Editing a minibinder against a DUF4376 protein

The target, a DUF4376 domain-containing protein from Pseudomonadaceae: MYATWNETDQRWAFGIKGPGYVEITVNTHSALFAAQASGKGIARGDDGYPCIGEAVKLSINEHHALRTLQINQQCEAAVTGGFWSTALGRSYEYSSQMDDQLNLTGVILAGLDSLYACRDEQGLKEFRPHTAQEIRQVGDDFTAFKLQLLQKANRLKQLLDQALVAGDRAALESVTWEVEP

The starting binder, 69 residues long: SRELRRALRELVREVARLIREAMRKGKSPEEIYRMLTAMYQEFADEFGLNYEDLKDYVFRRAIRLMQAQ

Predicted complex (target, then binder):
Amino acid sequence: MYATWNETDQRWAFGIKGPGYVEITVNTHSALFAAQASGKGIARGDDGYPCIGEAVKLSINEHHALRTLQINQQCEAAVTGGFWSTALGRSYEYSSQMDDQLNLTGVILAGLDSLYACRDEQGLKEFRPHTAQEIRQVGDDFTAFKLQLLQKANRLKQLLDQALVAGDRAALESVTWEVEP
Amino acid sequence: SRELRRALRELVREVARLIREAMRKGKSPEEIYRMLTAMYQEFADEFGLNYEDLKDYVFRRAIRLMQAQ
């Protein structure tokens, strides 16, 4: 495998046989890419070959932007990942993908008793009888579930914004969906 | 040039797609940043652009594109 150093950019290109290229083994390439996956850079060694370099640092603005997007994505995944309701007198799990949300709204608006799909605690999905009132309760439970997640995402993003203003990388990195400080 | 502007728009869209996919797979900000390095290097070399300027331009526009959703 070939590695070519670009003097203007101060960076390596792999697989490209360019001016002043060096040849590296597949094992060396794998080791460099494994180090990169762990957060290290790929530098130019004193021997002119690619080597494991210093840890890569994003700017605090880049880090904040990606963290904000991650919180938004995690919130969306949670909203669409299903929810539980006791509208039928015991806990059932309801699907909440975008088309499921639209379907639930449509059934509520129809105002009729309906067979509606849900899963029991063992994961068995069946179309179960719901009264119009029970369907409305499922909708209310989803609304409350979604609101809690949106508020969590908002609190986490406020913490990300505060860390950015403070220039505090450790605070920025401590904000996760799983652990709300 | 017109060719460069079109290619930049396509790169921005592709970077946004890759970031979205990587986040869905649970990749860290550092992992996402590193996944894009080869794309920036190849594009910069092809069009004779400064790597850091290209990266900053494309990253900022890709983030804006994803936030507009």

The site has two main parts. One is a target helix bearing Glu62, His63, Ala65, Leu66, Arg67, Leu69 and Gln70, with the loop residues Val56 and Leu58 nearby. All three binder helices rest here, through residues including Met23, Pro29, Tyr33, Phe59, Ile63 and Met66. The other is a target strand and loop around Asp9, Arg11 and Trp12, met by the binder's Gln41 and Tyr51.

Every structure and every change in binding here is computed by a model rather than measured. Each round edits the best design so far and is judged against it.

Round 1. Problem: The binder takes alanine in place of Glu31 and aspartate in place of Gln41, both in helix 2. Glu31 has no steady contact with the target, while Gln41 hydrogen-bonds to the backbone of target Trp12. Is this variant worth pursuing for binding? Solution: No, it is predicted to bind worse, and the starting design stays. Ala31 makes no lasting contact either, and Asp41 forms a salt bridge with target Arg11. That bridge may be a poor trade for the backbone bond, but the two edits cannot be separated.

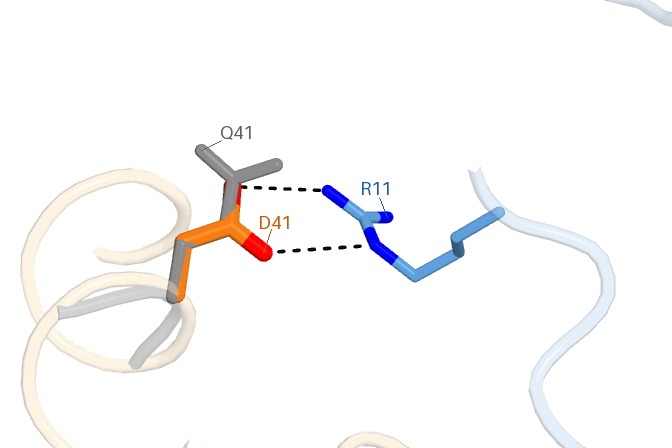
Aspartate in place of Gln41 near target Arg11, with the old binder laid onto the new pose, the old side chain gray, the new one orange and target residues blue. Only one of the repeated predictions is pictured each time, with dashes for its possible hydrogen bonds; the text goes by what most predictions agree on, which may be fewer bonds.

Round 2. Problem: Ala44, in binder helix 2, has no regular partner on the target. Would arginine in its place make the binder better? Solution: Probably not; predicted binding looks about the same, so the edit is left behind. Arg44 forms a salt bridge with target Asp9 and a hydrogen bond to the backbone of target Trp12. Binder Gln41 loses its own bond to that backbone, so gain and loss may cancel.

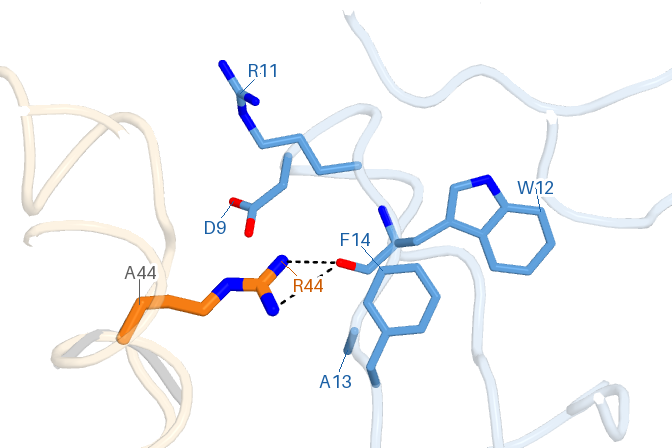
Arginine in place of Ala44 beside target Asp9, Arg11 and Trp12, with the old binder laid onto the new pose.

Round 3. Problem: Met23, in binder helix 1, lies against target Leu69 and Gln70. Does leucine in its place weaken binding? Solution: No, it is predicted to strengthen it, and the edit is carried forward. Leu23 keeps both neighbors and also reaches target Gln73. Leucine is branched and less flexible than methionine, so it may cover this stretch of helix with less loss of freedom.

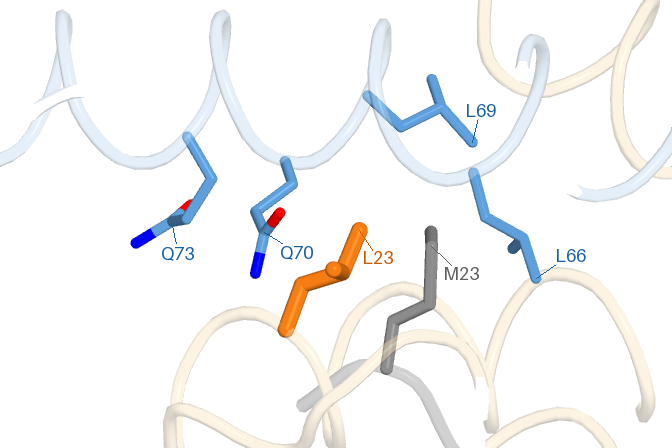
Leucine in place of Met23, with target Leu66, Leu69, Gln70 and Gln73.

Round 4. Problem: The binder takes tyrosine in place of Arg34, in helix 2, and tryptophan in place of Phe59, in helix 3. Arg34 rests on target Ser38 and Gly39, and Phe59 on target Glu62, Ala65 and Leu66. Is the effect on affinity positive, negative or null? Solution: Positive, the model predicts, and both edits join the best design so far. Tyr34 keeps the old contacts, adds target Ala37, Val56 and Leu58, and hydrogen-bonds to the Val56 backbone. Trp59 holds Glu62 and Leu66 but not Ala65. Binder Tyr33 leaves Val56 and gains a hydrogen bond to Glu62, while binder Thr37 bonds to the backbone of target Gln36. A ring with a hydroxyl plausibly suits the mix of nonpolar side chains and exposed backbone around position 34, though neither edit can claim the gain alone.

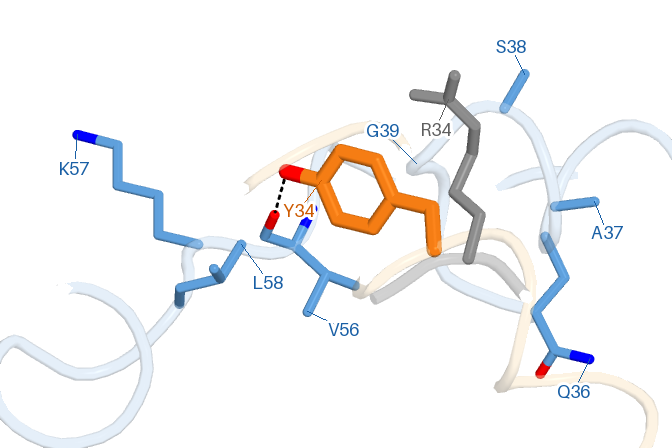
Tyrosine in place of Arg34, among target Ala37, Ser38, Gly39, Val56 and Leu58.

Round 5. Problem: The binder takes tyrosine in place of Asp45, in helix 2, and aspartate in place of Tyr51, in helix 3. Asp45 touches target Ala13 and Phe14 and hydrogen-bonds to the Phe14 backbone; Tyr51 leans on target Arg11. Where does this variant belong: stronger binder, weaker binder or no change? Solution: A much weaker binder by prediction, and both edits are dropped. Tyr45 lies against target Phe14 and Gly15 without the backbone bond, and Asp51 has no steady contact. Binder Glu52 picks up a salt bridge to Arg11, while Gln41 trades target Arg11 and Phe14 for Gln36. Both edits probably disturb the hold on the strand, in unknown proportion.

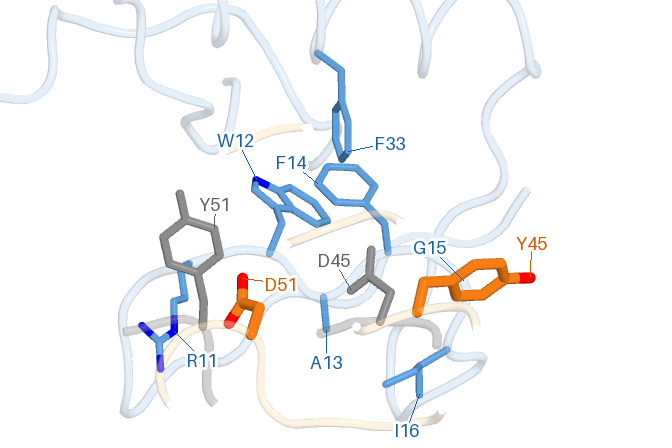
Tyrosine in place of Asp45 and aspartate in place of Tyr51, with target Arg11, Ala13, Phe14 and Gly15.

Round 6. Problem: Binder Tyr51 rests against target Arg11. Is a variant with phenylalanine in its place worth pursuing? Solution: Not for binding, which is predicted to be essentially unchanged, so tyrosine stays. Phe51 still rests on Arg11, although binder Ile32 loses touch with target Leu66 and Thr37 loses its bond to target Gln36. Aromatic rings pack well against arginine, and the hydroxyl here appears dispensable.

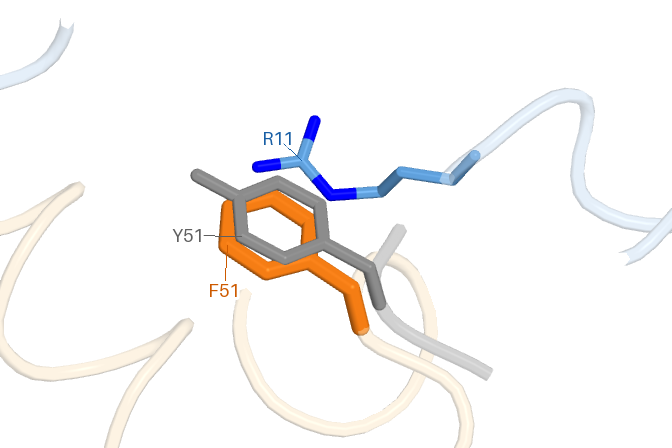
Phenylalanine in place of Tyr51, beside target Arg11.

Round 7. Problem: Ala38, in binder helix 2, only grazes target Phe33 and Gln36. Would arginine in its place improve the binder? Solution: Probably, yes; predicted binding improves, and the edit is kept. Arg38 lies against Phe33, where its long chain and flat, charged tip may suit the aromatic ring. The neighbors also rearrange. Binder Asp45 gains a salt bridge to target Arg11 and contact with Ile16, Gln41 moves from target Arg11 and Phe14 to a hydrogen bond with Gln36, and Thr37 loses its backbone bond to Gln36. Some of the benefit may therefore be indirect.

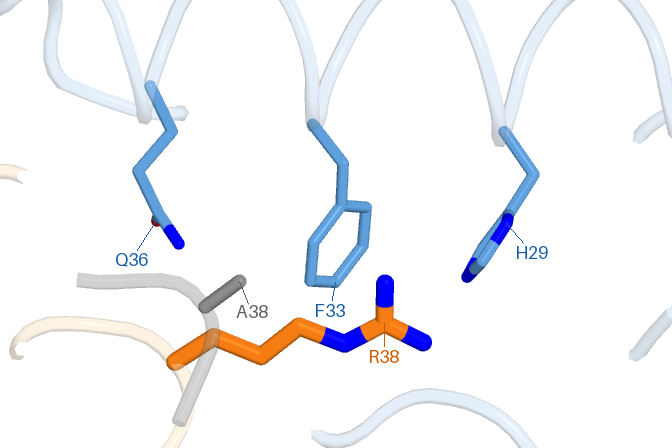
Arginine in place of Ala38, with target His29, Phe33 and Gln36.

Round 8. Problem: Asn50, in the binder loop before helix 3, hydrogen-bonds to target Asp9. Does serine in its place weaken binding? Solution: No, computed binding looks unaffected, and the best design so far stands. Ser50 also bonds to Asp9, so its hydroxyl seems an adequate substitute for the amide.

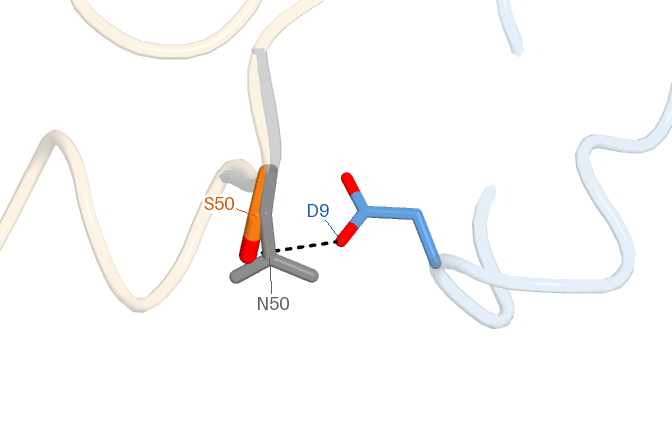
Serine in place of Asn50, beside target Asp9.

Round 9. Problem: Glu21, in binder helix 1, makes no lasting contact with the target. Is the effect of arginine in its place positive, negative or null? Solution: Null for predicted affinity, and the edit is not adopted. Binder Arg24 now settles against target Gln73, but Arg21 itself finds no partner. The charge reversal probably lies too far from the target to matter.

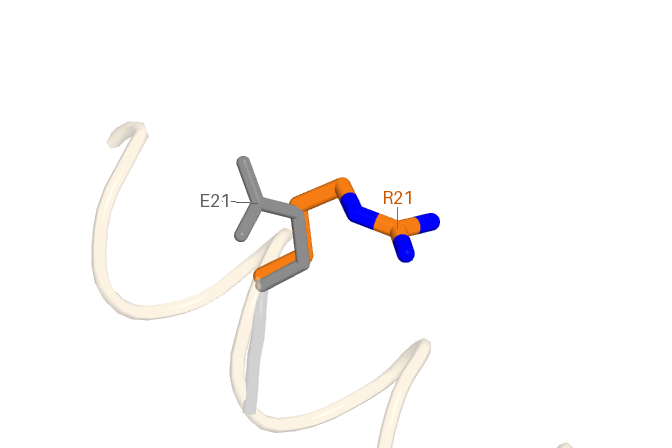
Arginine in place of Glu21, with no target residue close enough to be drawn.

Round 10. Problem: The binder takes serine in place of Asn50 and asparagine in place of Asp56. Asn50 bonds to target Asp9, while Asp56, in helix 3, has no steady contact. Is this a stronger binder, a weaker binder or no change? Solution: A far weaker binder in the model, and it is discarded. The binder sits in a different pose, with Ser50 brushing target Gln97 and Asn56 against target Ala77. Since Ser50 alone is tolerated in round 8, suspicion falls on Asn56 or the combination. The original contacts do not explain the shift.

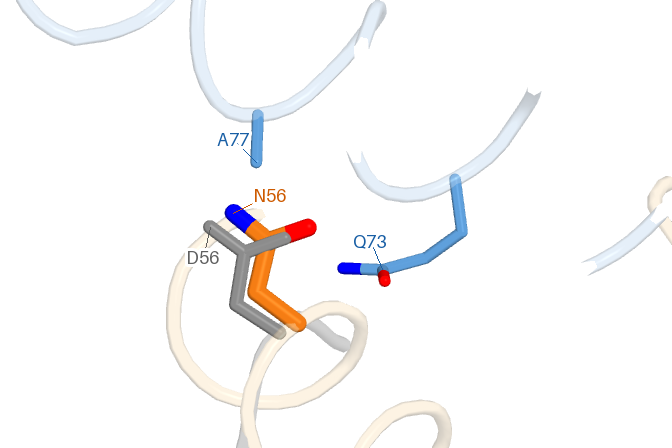
Asparagine in place of Asp56 near target Gln73 and Ala77, with the old binder laid onto the new pose.

Round 11. Problem: The binder takes serine in place of Asp45 and phenylalanine in place of Met66. Asp45 forms a salt bridge with target Arg11 and touches Ala13 and Ile16; Met66, in helix 3, rests on target Leu69. Is this variant worth pursuing? Solution: No, it is expected to bind much worse, and neither edit is kept. Ser45 merely skims target Asp9, while Phe66 stays on Leu69. Binder Lys55 gains a salt bridge to target Glu62, but Tyr33 swaps its Glu62 bond for contact with Val56, and Tyr34 loses its packing against target Ala37 and Val56. Losing the aspartate's hold on the strand is a plausible cause, though the bulkier Phe66 may contribute.

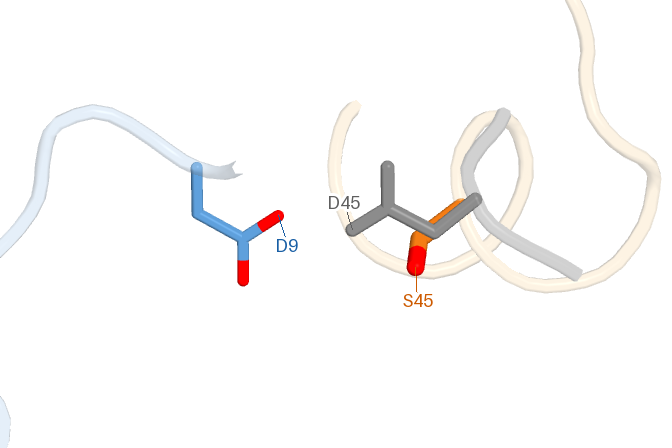
Serine in place of Asp45 near target Asp9, with the old binder laid onto the new pose.

Round 12. Problem: Consider again binder Asn50 and its bond to target Asp9. Would arginine in its place make the binder better? Solution: Probably not; the prediction hardly moves, and asparagine stays. Rather than pairing with the acidic Asp9, Arg50 hydrogen-bonds to the backbone of target Thr8. One polar contact apparently replaces another of similar worth.

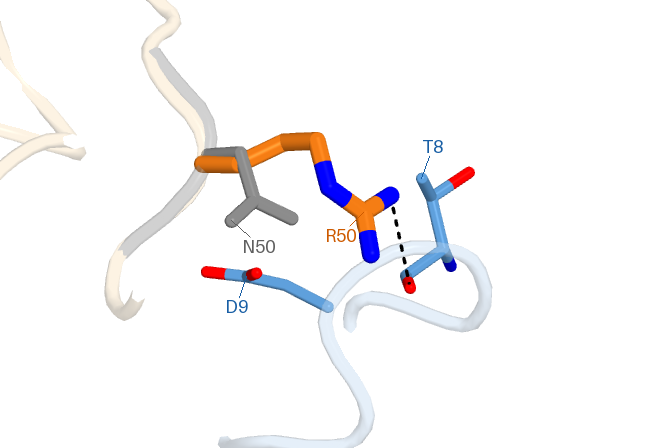
Arginine in place of Asn50, with target Thr8 and Asp9.

Round 13. Problem: The binder takes lysine in place of Arg24 and serine in place of Asn50. Arg24, in helix 1, just brushes target Gln73, and Asn50 bonds to target Asp9. Do these edits weaken binding? Solution: No, modelled binding is about the same, and they are set aside. Lys24 grazes Gln73 and Ser50 keeps the Asp9 bond, so the interface probably sees little difference.

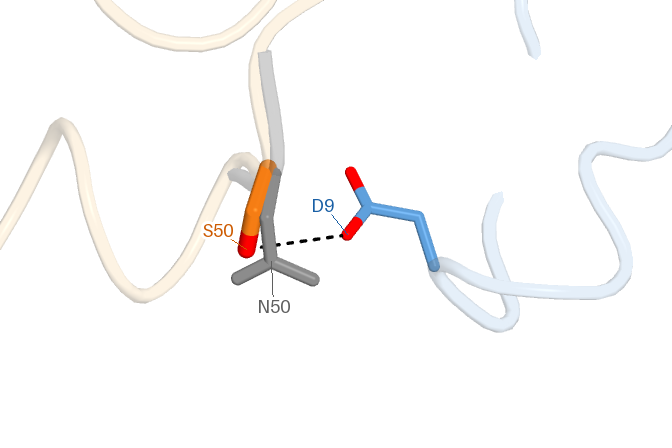
Serine in place of Asn50, next to target Asp9.

Round 14. Problem: Binder Tyr51 lies against target Arg11, and its backbone hydrogen-bonds to target Asp9. Is the effect of lysine in its place positive, negative or null? Solution: Strongly negative for predicted affinity, so tyrosine remains. Lys51 holds neither contact. Farther away, binder Pro29 loses target Arg67, Tyr34 loses target Ala37, and Glu30 no longer sits near target Glu173. Lysine might be repelled by Arg11, but the oppositely charged aspartate also loses contact in round 5, whereas phenylalanine keeps it. The missing ring is the likelier common cause.

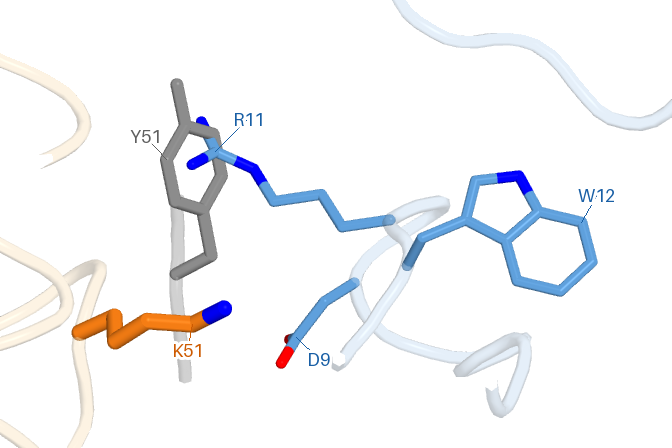
Lysine in place of Tyr51, with target Asp9, Arg11 and Trp12.

Round 15. Problem: Binder Arg24 has only a glancing contact with target Gln73. Does threonine in its place give a stronger binder, a weaker binder or no change? Solution: No real change is predicted, and the best design so far stands. Thr24 touches Gln73 just as lightly. With lysine also tolerated, neither length nor charge seems important at this edge.

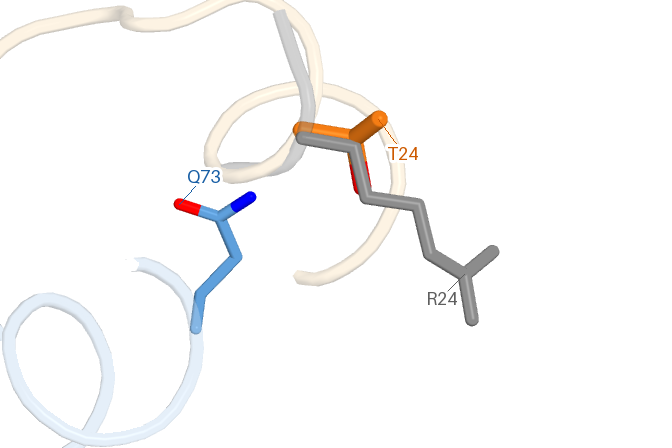
Threonine in place of Arg24, beside target Gln73.

Round 16. Problem: Glu30, in binder helix 2, sits close to target Glu173, another negative charge. Is a variant with serine in its place worth pursuing? Solution: No, it is predicted to bind far worse, and glutamate stays. Ser30 only grazes target Gly39, Val56 and Leu58. Binder Tyr34 loses its packing against target Ala37 and Ser38 and its bond to the Val56 backbone. Glu30, a helical turn away, may help position that tyrosine, which could outweigh any repulsion.

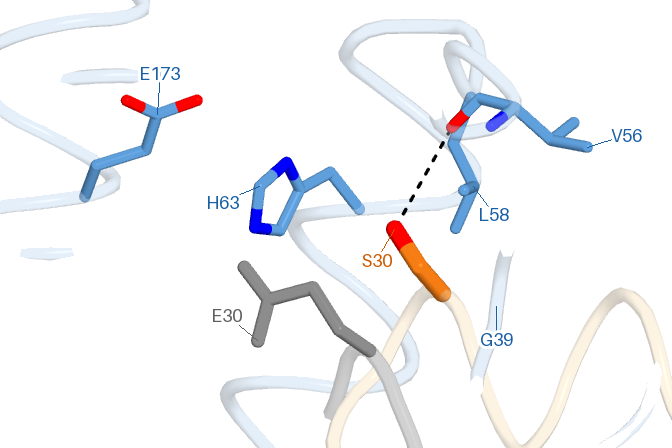
Serine in place of Glu30, with target Gly39, Val56, Leu58, His63 and Glu173.

The best design overall comes from round 7 and carries Leu23, Tyr34, Arg38 and Trp59. It is predicted to bind far better than the starting design, with a confidently modelled interface.

Its sequence: SRELRRALRELVREVARLIREALRKGKSPEEIYYMLTRMYQEFADEFGLNYEDLKDYVWRRAIRLMQAQ

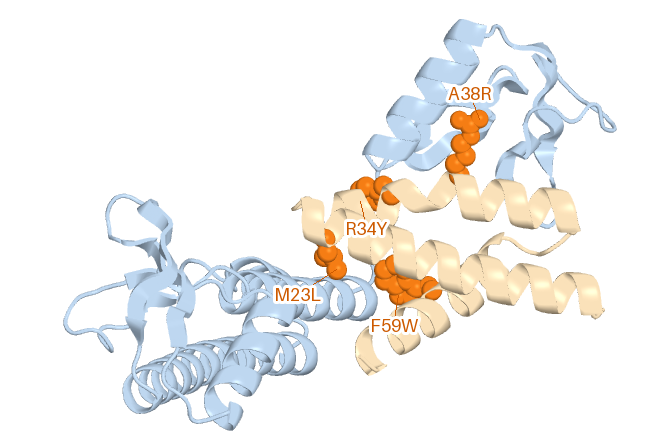
The final complex, with the target pale blue, the binder pale orange and the side chains that differ from the start as orange spheres.

What does this target want from a binder? Along the target helix from Glu62 to Gln73, the predictions favor nonpolar cover: leucine at binder position 23, supported by Pro29, Trp59, Ile63 and Met66, with Tyr33 bonding to target Glu62. They favor tyrosine at 34, between target Ala37 and Leu58, though it is tested only together with Trp59, and arginine at 38 against target Phe33. At the strand, they favor an aromatic ring at binder position 51 against target Arg11. They also support keeping Gln41 and Asp45, with less certainty because both are changed only in paired edits.

Binder positions 21, 24, 44 and 50 accept the replacements tried without predicted gain. The predictions argue against a charged residue at 51, serine at 30 and, more tentatively, asparagine at 56. They also caution against judging by charge alone, since a new salt bridge need not help and removing a like-charge pair can cost more than it saves.